The target is a bacterial long-chain-fatty-acid-CoA ligase.

Target sequence: MEEFLHQHQTIKEVQVIGVPDQKYGEEVMAWIILKDGVQVSEDELKAYCKGQIATYKIPKYWKFVSEFPTTVTGKVRKVEMRDISAKELGLTQRK

Starting nanobody binder, numbered sequentially along the chain: QVQLQESGGGLVQAGGSLRLSCAASGTISKYAMLGWYRQAPGKEREFVATILRSGVTDYADSVKGRFTISRDNAKNTVYLQMNSLKPEDTAVYYCAVVEPGDDGEMYWGQGTQVTVSS

Structure prediction before any mutation:
Amino acid sequence: MEEFLHQHQTIKEVQVIGVPDQKYGEEVMAWIILKDGVQVSEDELKAYCKGQIATYKIPKYWKFVSEFPTTVTGKVRKVEMRDISAKELGLTQRK
Amino acid sequence: QVQLQESGGGLVQAGGSLRLSCAASGTISKYAMLGWYRQAPGKEREFVATILRSGVTDYADSVKGRFTISRDNAKNTVYLQMNSLKPEDTAVYYCAVVEPGDDGEMYWGQGTQVTVSS
């Protein structure tokens, strides 16, 4: 998924994470950094995916950010991204 | 339900040009995406070009620099200008649209044949 989304000219960086979901345990979420000066909406990028990959592979949740949480050496912190996203969206783990 | 009709296909020599048109029965400015796809015999349908509602365009690597997608919202028409055509571009070309919103449906045209002879 990350490689596919990276192909779109509007996307500077993408990270795909799992987030909690009450019904399925986990769902797919994309964190997106757009290139400077670009304005595109979530439904436009989903539509780009819909014509090229199976619908069930398209991330359910999308977050547009200016930066990813990183270590001092620049390594992306996916666990932190999951925690931020779960809190913001009110998502809980399936029991 | 939108109806899409492609036209402008045909036979052309390698190195030649064609312009495909796709007439839509509805207002194209509302769709999240307008796109062109193609299917060669015995192959899967593949992405060629998109133009998003915002005007942002994207192209498959195999056609970058040779093909240009555009739209005329007043005429409810999507175009594909195909330059420097190669035999490998031979396919049925399909126009498609995606409705706005999270659950936007994708609709396809019937296709137009493009054949590039060497």
């Amino acid at each position: 998924m990350e490689e596919f989304l990276h192909q779109h000219q509007t996307i500077k960086e993408v990270q795909v994470i799992g987030v909690p979901d009450q019904k399925y345990g986990e769902e797919v979420m994309a964190w997106i950094i757009l290139k400077d000066g670009v304005q595109v909406s979530e439904d436009e990028l989903k539509a780009y995916c819909k014509g090229q990959i199976a619908t069930y592979k398209i991330p359910k949740y999308w977050k547009f950010v200016s930066e990813f949480p990183t270590t001092v050496t620049g390594k992306v912190r996916k666990v932190e991204m999951r925690d931020i996203s779960a809190k913001e969206l009110g998502l809980t783990q399936r029991k | 339900q939108v109806q899409l009709q492609e036209s402008g296909g045909g036979l052309v020599q390698a190195g030649g040009s064609l312009r495909l048109s796709c007439a839509a029965s509805g207002t194209i400015s509302k769709y999240a995406m307008l796109g062109w796809y193609r299917q060669a015999p015995g192959k899967e349908r593949e992405f060629v070009a998109t133009i998003l509602r915002s005007g942002v365009t994207d192209y498959a690597d195999s056609v970058k620099g040779r093909f240009t997608i555009s739209r005329d919202n007043a005429k409810n028409t999507v175009y594909l200008q195909m330059n420097s055509l190669k035999p490998e571009d031979t396919a049925v070309y399909y126009c498609a649209v995606v409705e706005p919103g999270d659950d936007g449906e994708m609709y396809w045209g019937q296709g137009t044949q493009v054949t590039v002879s060497s």

All structures and outcomes here are computed predictions, not measurements.

The first round makes the change D58I in the binder's CDR2 loop, where Asp58 rests against target Tyr48 and hydrogen-bonds to it. D58I is expected to lower affinity, so the starting design remains the current lead. Isoleucine touches target His8 and Tyr48 but cannot keep the hydrogen bond, and binder Arg53 loses its bond to target Ser41. The added nonpolar contact probably does not repay these losses.

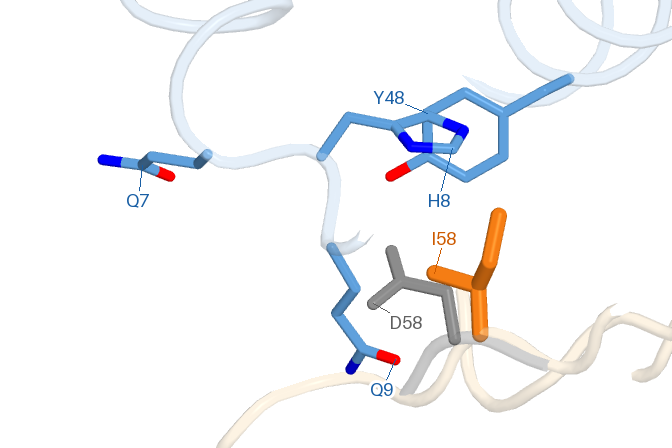
D58I near target His8, Gln9 and Tyr48, with the old side chain gray, the new one orange and target residues blue. Only one of the repeated predictions is pictured each time, with dashes for its possible hydrogen bonds; a bond that most other predictions lack is treated as absent in the text.

D58E lengthens that same aspartate, the partner of target Tyr48, by one carbon. The prediction marks it as affinity-enhancing, and it becomes the current lead. Glu58 gives up the hydrogen bond to target Tyr48 but lies against His8, Gln9 and Tyr48 and bonds to the Gln9 backbone. Extra reach is the likely benefit.

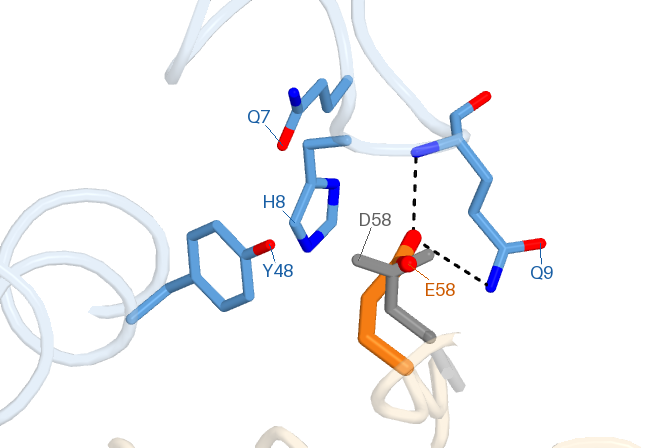
D58E beside target His8, Gln9 and Tyr48.

Next comes S54E/T57N/D102Y. Binder Ser54 hydrogen-bonds to target Glu44, the Thr57 backbone bonds to target Gln9, and Asp102 in CDR3 sits near the like charge of target Glu42. The model suggests that affinity ends up far lower, and the set is dropped. The binder cannot be placed reliably. Repulsion between the new Glu54 and target Glu44 is plausible, but no change is tested alone.

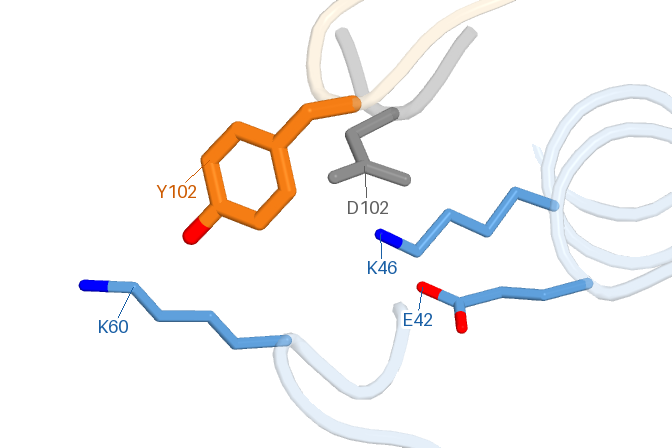
D102Y with target Glu42, Lys46 and Lys60.

T57A trims the binder threonine whose backbone bonds to target Gln9. With it, the modelled complex appears about as stable as the current lead, which keeps Thr57. Alanine makes the same bond, suggesting that the main chain does the work here.

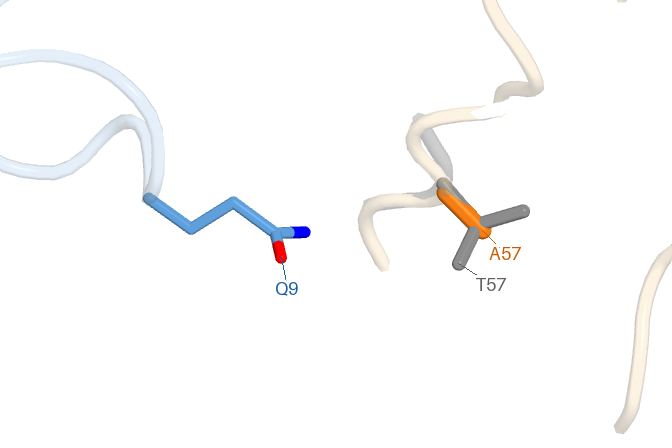
T57A next to target Gln9.

L52R replaces a CDR2 leucine that lies against target Glu44. It is expected to lower affinity sharply, and Leu52 stays. No dependable arrangement of the complex emerges. Although arginine might seem a natural partner for glutamate, this spot may lack room for a long, charged side chain.

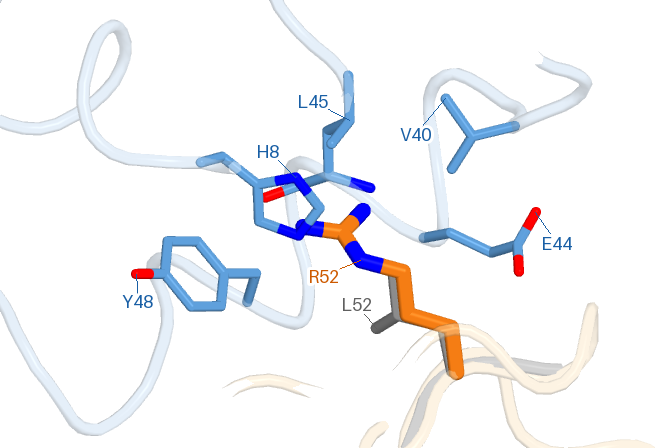
L52R laid onto the earlier design's pose, among target His8, Val40, Glu44, Leu45 and Tyr48.

In S54H/V56Y/D102N, the outgoing Ser54 bonds to target Glu44, Val56 touches target Gln9 and Thr10, and Asp102 neighbours target Glu42. The predicted verdict is affinity-enhancing, and all three enter the current lead. His54 keeps the bonds to target Glu44 and adds contact with Gln39. Tyr56 extends over target Val38, Gln39 and Val40, bonding to the Gln39 backbone, while Asn102 hydrogen-bonds to target Glu42. Broader packing and relief of charge repulsion may both contribute, though their shares cannot be separated.

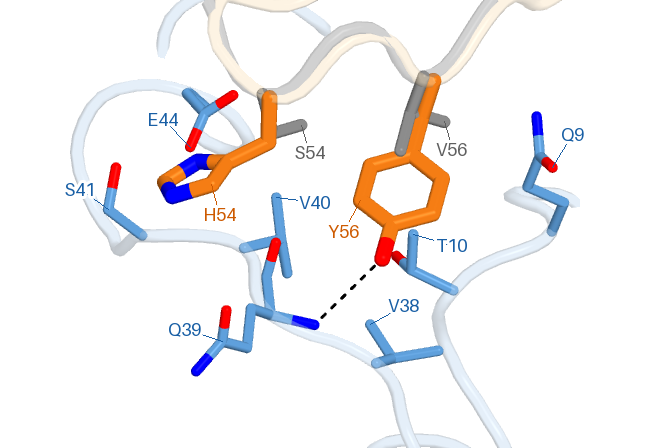
V56Y and S54H with target Gln9, Thr10, Val38, Gln39, Val40 and Glu44.

The following round, Y56W/V98L/N102D, alters that tyrosine, the CDR3 valine touching target Ala47, and the asparagine bonded to target Glu42. The model puts affinity far below where it was, so none is kept. The binding geometry is too uncertain to read contacts from. Crowding by the larger side chains or renewed repulsion from target Glu42 could be responsible.

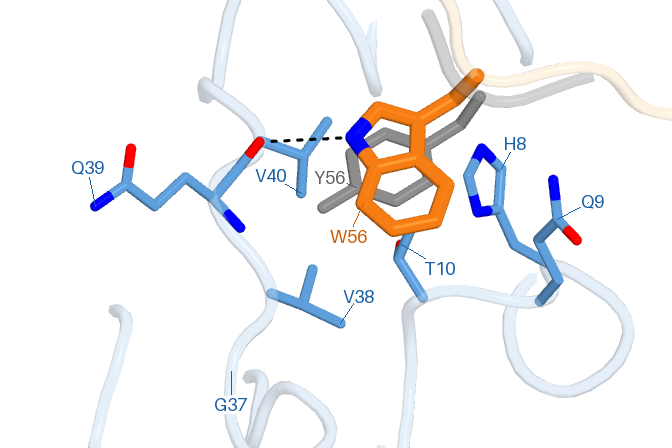
Y56W among target Gln9, Thr10, Val38, Gln39 and Val40.

T50L enlarges a CDR2 threonine that only grazes target Tyr48. Carrying it, the predicted complex appears much less stable than the current lead, and Thr50 stays. Leucine does press against target Tyr48, but binder Tyr56 loses its hold on target Val38 and Gln39 and meets His8 instead. Filling this gap seems to disturb more valuable contacts nearby.

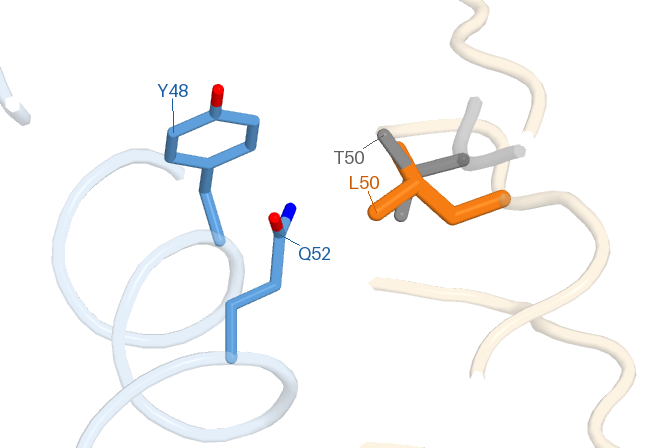
T50L beside target Tyr48 and Gln52.

N102L replaces the binder asparagine that touches and hydrogen-bonds to target Glu42. It is expected to leave affinity essentially intact, and the current lead keeps Asn102. Leucine rests against target Glu42 and Asp43 without that bond. The bond therefore looks replaceable, and avoiding a negative charge may matter more.

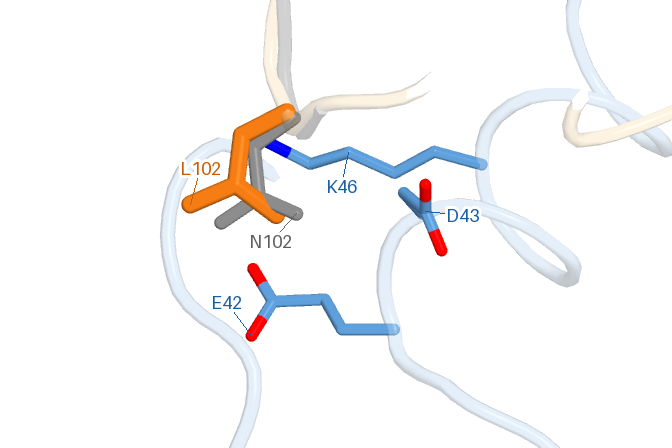
N102L near target Glu42, Asp43 and Lys46.

E58M swaps out the binder glutamate that now touches target His8 and Tyr48 and hydrogen-bonds to Gln9. It is predicted to be roughly affinity-neutral, so Glu58 remains. Methionine covers target His8, Gln9 and Tyr48 without hydrogen bonds, and binder Arg53 gains a salt bridge to target Glu44. Taken with aspartate and isoleucine, this suggests that a long, flexible side chain reaching target Gln9 matters more than charge.

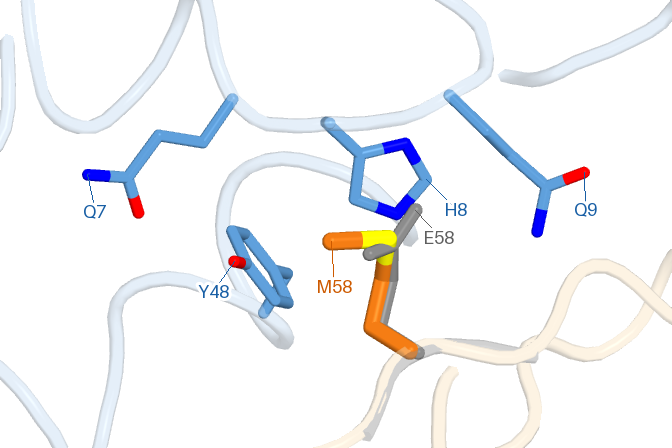
E58M with target His8, Gln9 and Tyr48.

T57P returns to the binder threonine whose backbone bonds to target Gln9. The model suggests that it leaves affinity higher than before, and Pro57 joins the current lead. The backbone bond survives. Binder Tyr56 adds its own backbone bond to target Gln9 while losing packing against Gln39, and binder Arg53 forms a salt bridge with target Glu44. Since alanine makes little difference here, proline's ring probably helps by holding the loop in a suitable shape.

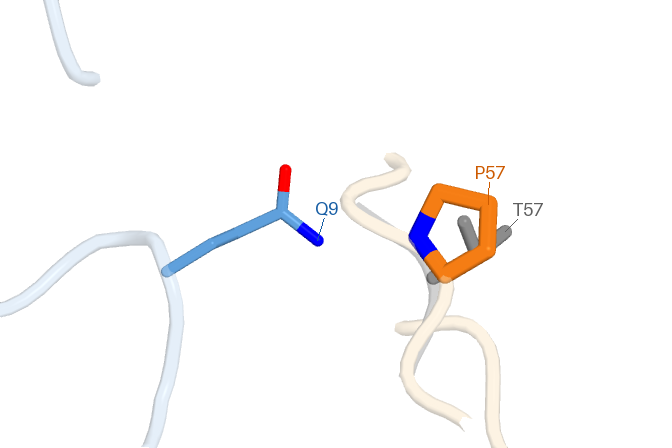
T57P next to target Gln9.

T50P/Y56Q/N102D changes the threonine skimming target Tyr48, the tyrosine spread over target Gln9, Thr10 and Val38, and the asparagine paired with target Glu42. The computed complex appears far less stable than the current lead, which stands. No trustworthy placement is found for the binder. A distorted backbone, lost aromatic surface and restored repulsion are all possible causes.

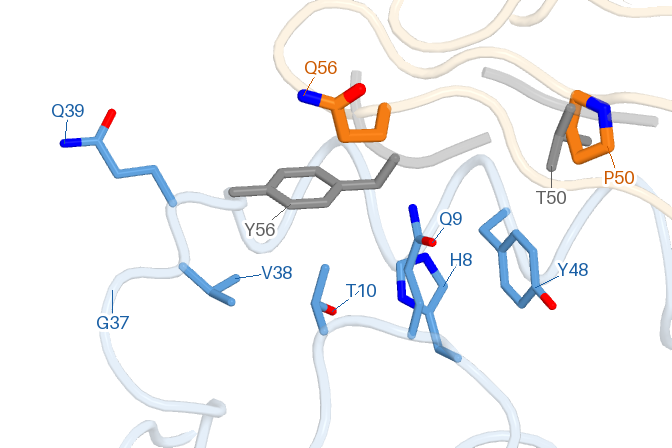
Y56Q and T50P with target Gln9, Thr10, Val38, Gln39 and Tyr48.

Another round tries R53K/V98L/N102Y. Binder Arg53 hydrogen-bonds to target Ser41 and forms salt bridges with Asp43 and Glu44, while binder Val98 and Asn102 meet target Ala47 and Glu42 respectively. The set is expected to lower affinity greatly and is discarded. Lys53 keeps its backbone bond and packing with target Glu44 but loses the salt bridges and the Ser41 bond. Leu98 reaches target Lys50, binder Met106 loses target Lys50 and Gly51, and Tyr102 leaves target Glu42 for glancing contacts. Lysine may be unable to span several partners as arginine's broad tip does, although any of the three changes could contribute.

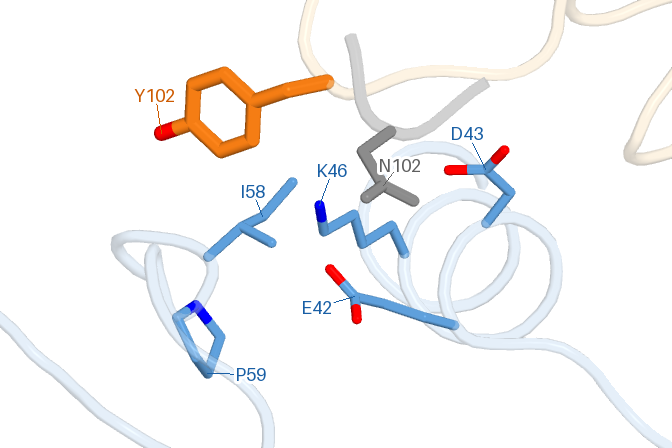
N102Y with target Glu42, Asp43, Lys46, Ile58 and Pro59.

Y56D changes only the binder tyrosine that covers target Gln9, Thr10 and Val38 and bonds to the Gln39 backbone. The prediction classes it as strongly affinity-reducing, and Tyr56 stays. Aspartate retains just the backbone bond to target Gln9, which suggests that the ring and its hydroxyl supply much of this position's value.

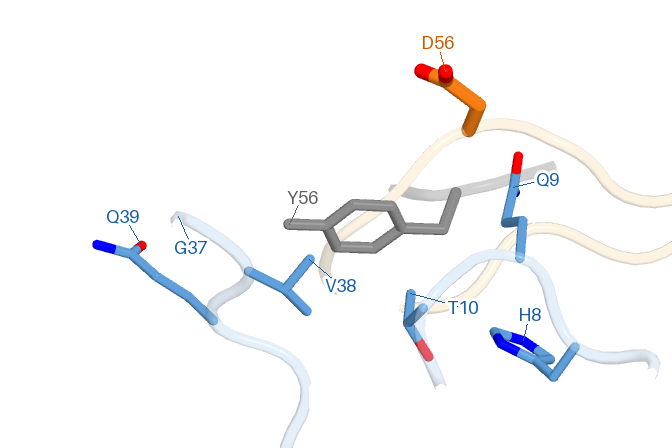
Y56D among target Gln9, Thr10, Val38 and Gln39.

M106A shortens the CDR3 methionine lying across target Lys50 and Gly51. According to the model, affinity falls far below that of the current lead, so Met106 is retained. The variant has no well-defined binding position. Alanine is probably too short to cover the lysine's hydrocarbon stem and the exposed glycine backbone.

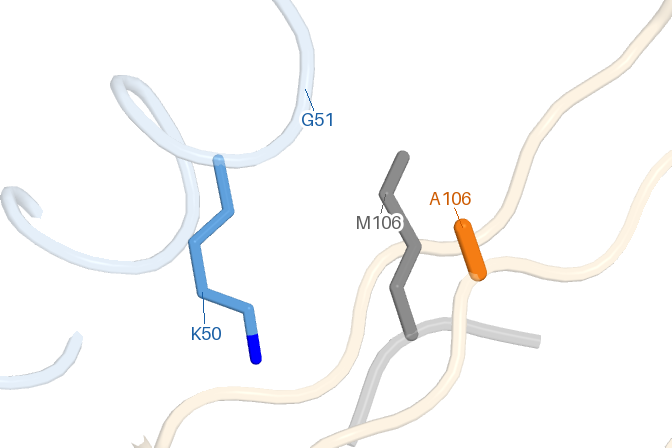
M106A beside target Lys50 and Gly51.

H54S/E58N/N102D replaces the histidine on target Gln39 and Glu44, the glutamate on target His8, Gln9 and Tyr48, and the asparagine on target Glu42. With these, the modelled complex appears less stable than the current lead, and they are set aside. Ser54 still bonds to target Glu44 but loses histidine's packing. Asn58 bonds to target Tyr48 and the Gln9 backbone but no longer packs against Gln9. Asp102 gains a salt bridge to target Lys46 while again facing Glu42. Reduced packing and like-charge repulsion may together outweigh the gains.

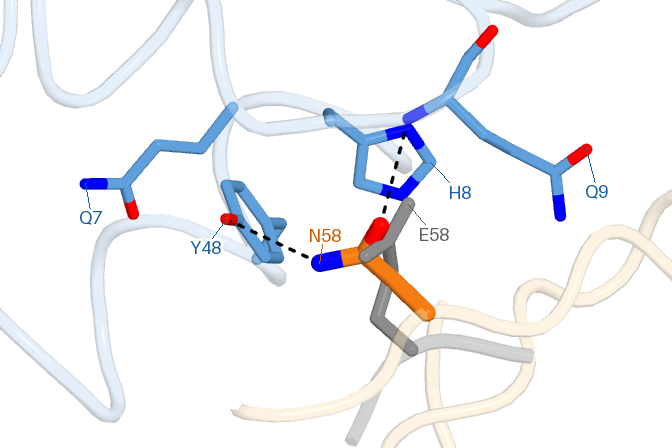
E58N near target His8, Gln9 and Tyr48.

The best design overall carries S54H/V56Y/T57P/D58E/D102N. It has a confidently modelled interface and is predicted to bind far better than the starting nanobody.

Final sequence: QVQLQESGGGLVQAGGSLRLSCAASGTISKYAMLGWYRQAPGKEREFVATILRHGYPEYADSVKGRFTISRDNAKNTVYLQMNSLKPEDTAVYYCAVVEPGNDGEMYWGQGTQVTVSS

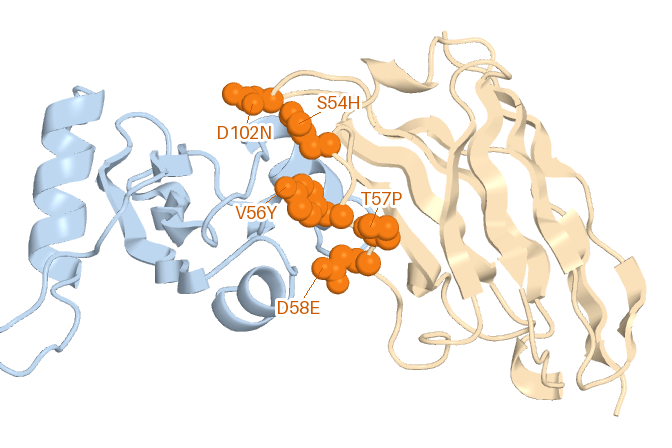
The whole final complex, with the target pale blue, the binder pale orange and side chains that differ from the start as orange spheres.

The predictions favor a binder whose CDR2 grips both the acidic start of the target's Glu42 to Tyr48 helix and the neighbouring loops. On the helix side, they favor arginine at binder position 53 for target Ser41, Asp43 and Glu44, flanked by leucine at 52 and a hydrogen-bonding residue such as histidine at 54. Toward the loops, they favor tyrosine at 56, proline at 57, and a long, flexible glutamate or methionine at 58 to reach target His8, Gln9 and Tyr48.

In CDR3, the preferred designs keep Met106 over target Lys50 and Gly51, Val98 on target Ala47, and an uncharged asparagine or leucine at 102 beside target Glu42. The predictions argue against leucine at binder position 50, arginine at 52, aspartate at 56, isoleucine at 58 and alanine at 106. Lysine at 53, glutamate at 54, leucine at 98 and aspartate or tyrosine at 102 also look unpromising, though that evidence comes only from combined changes.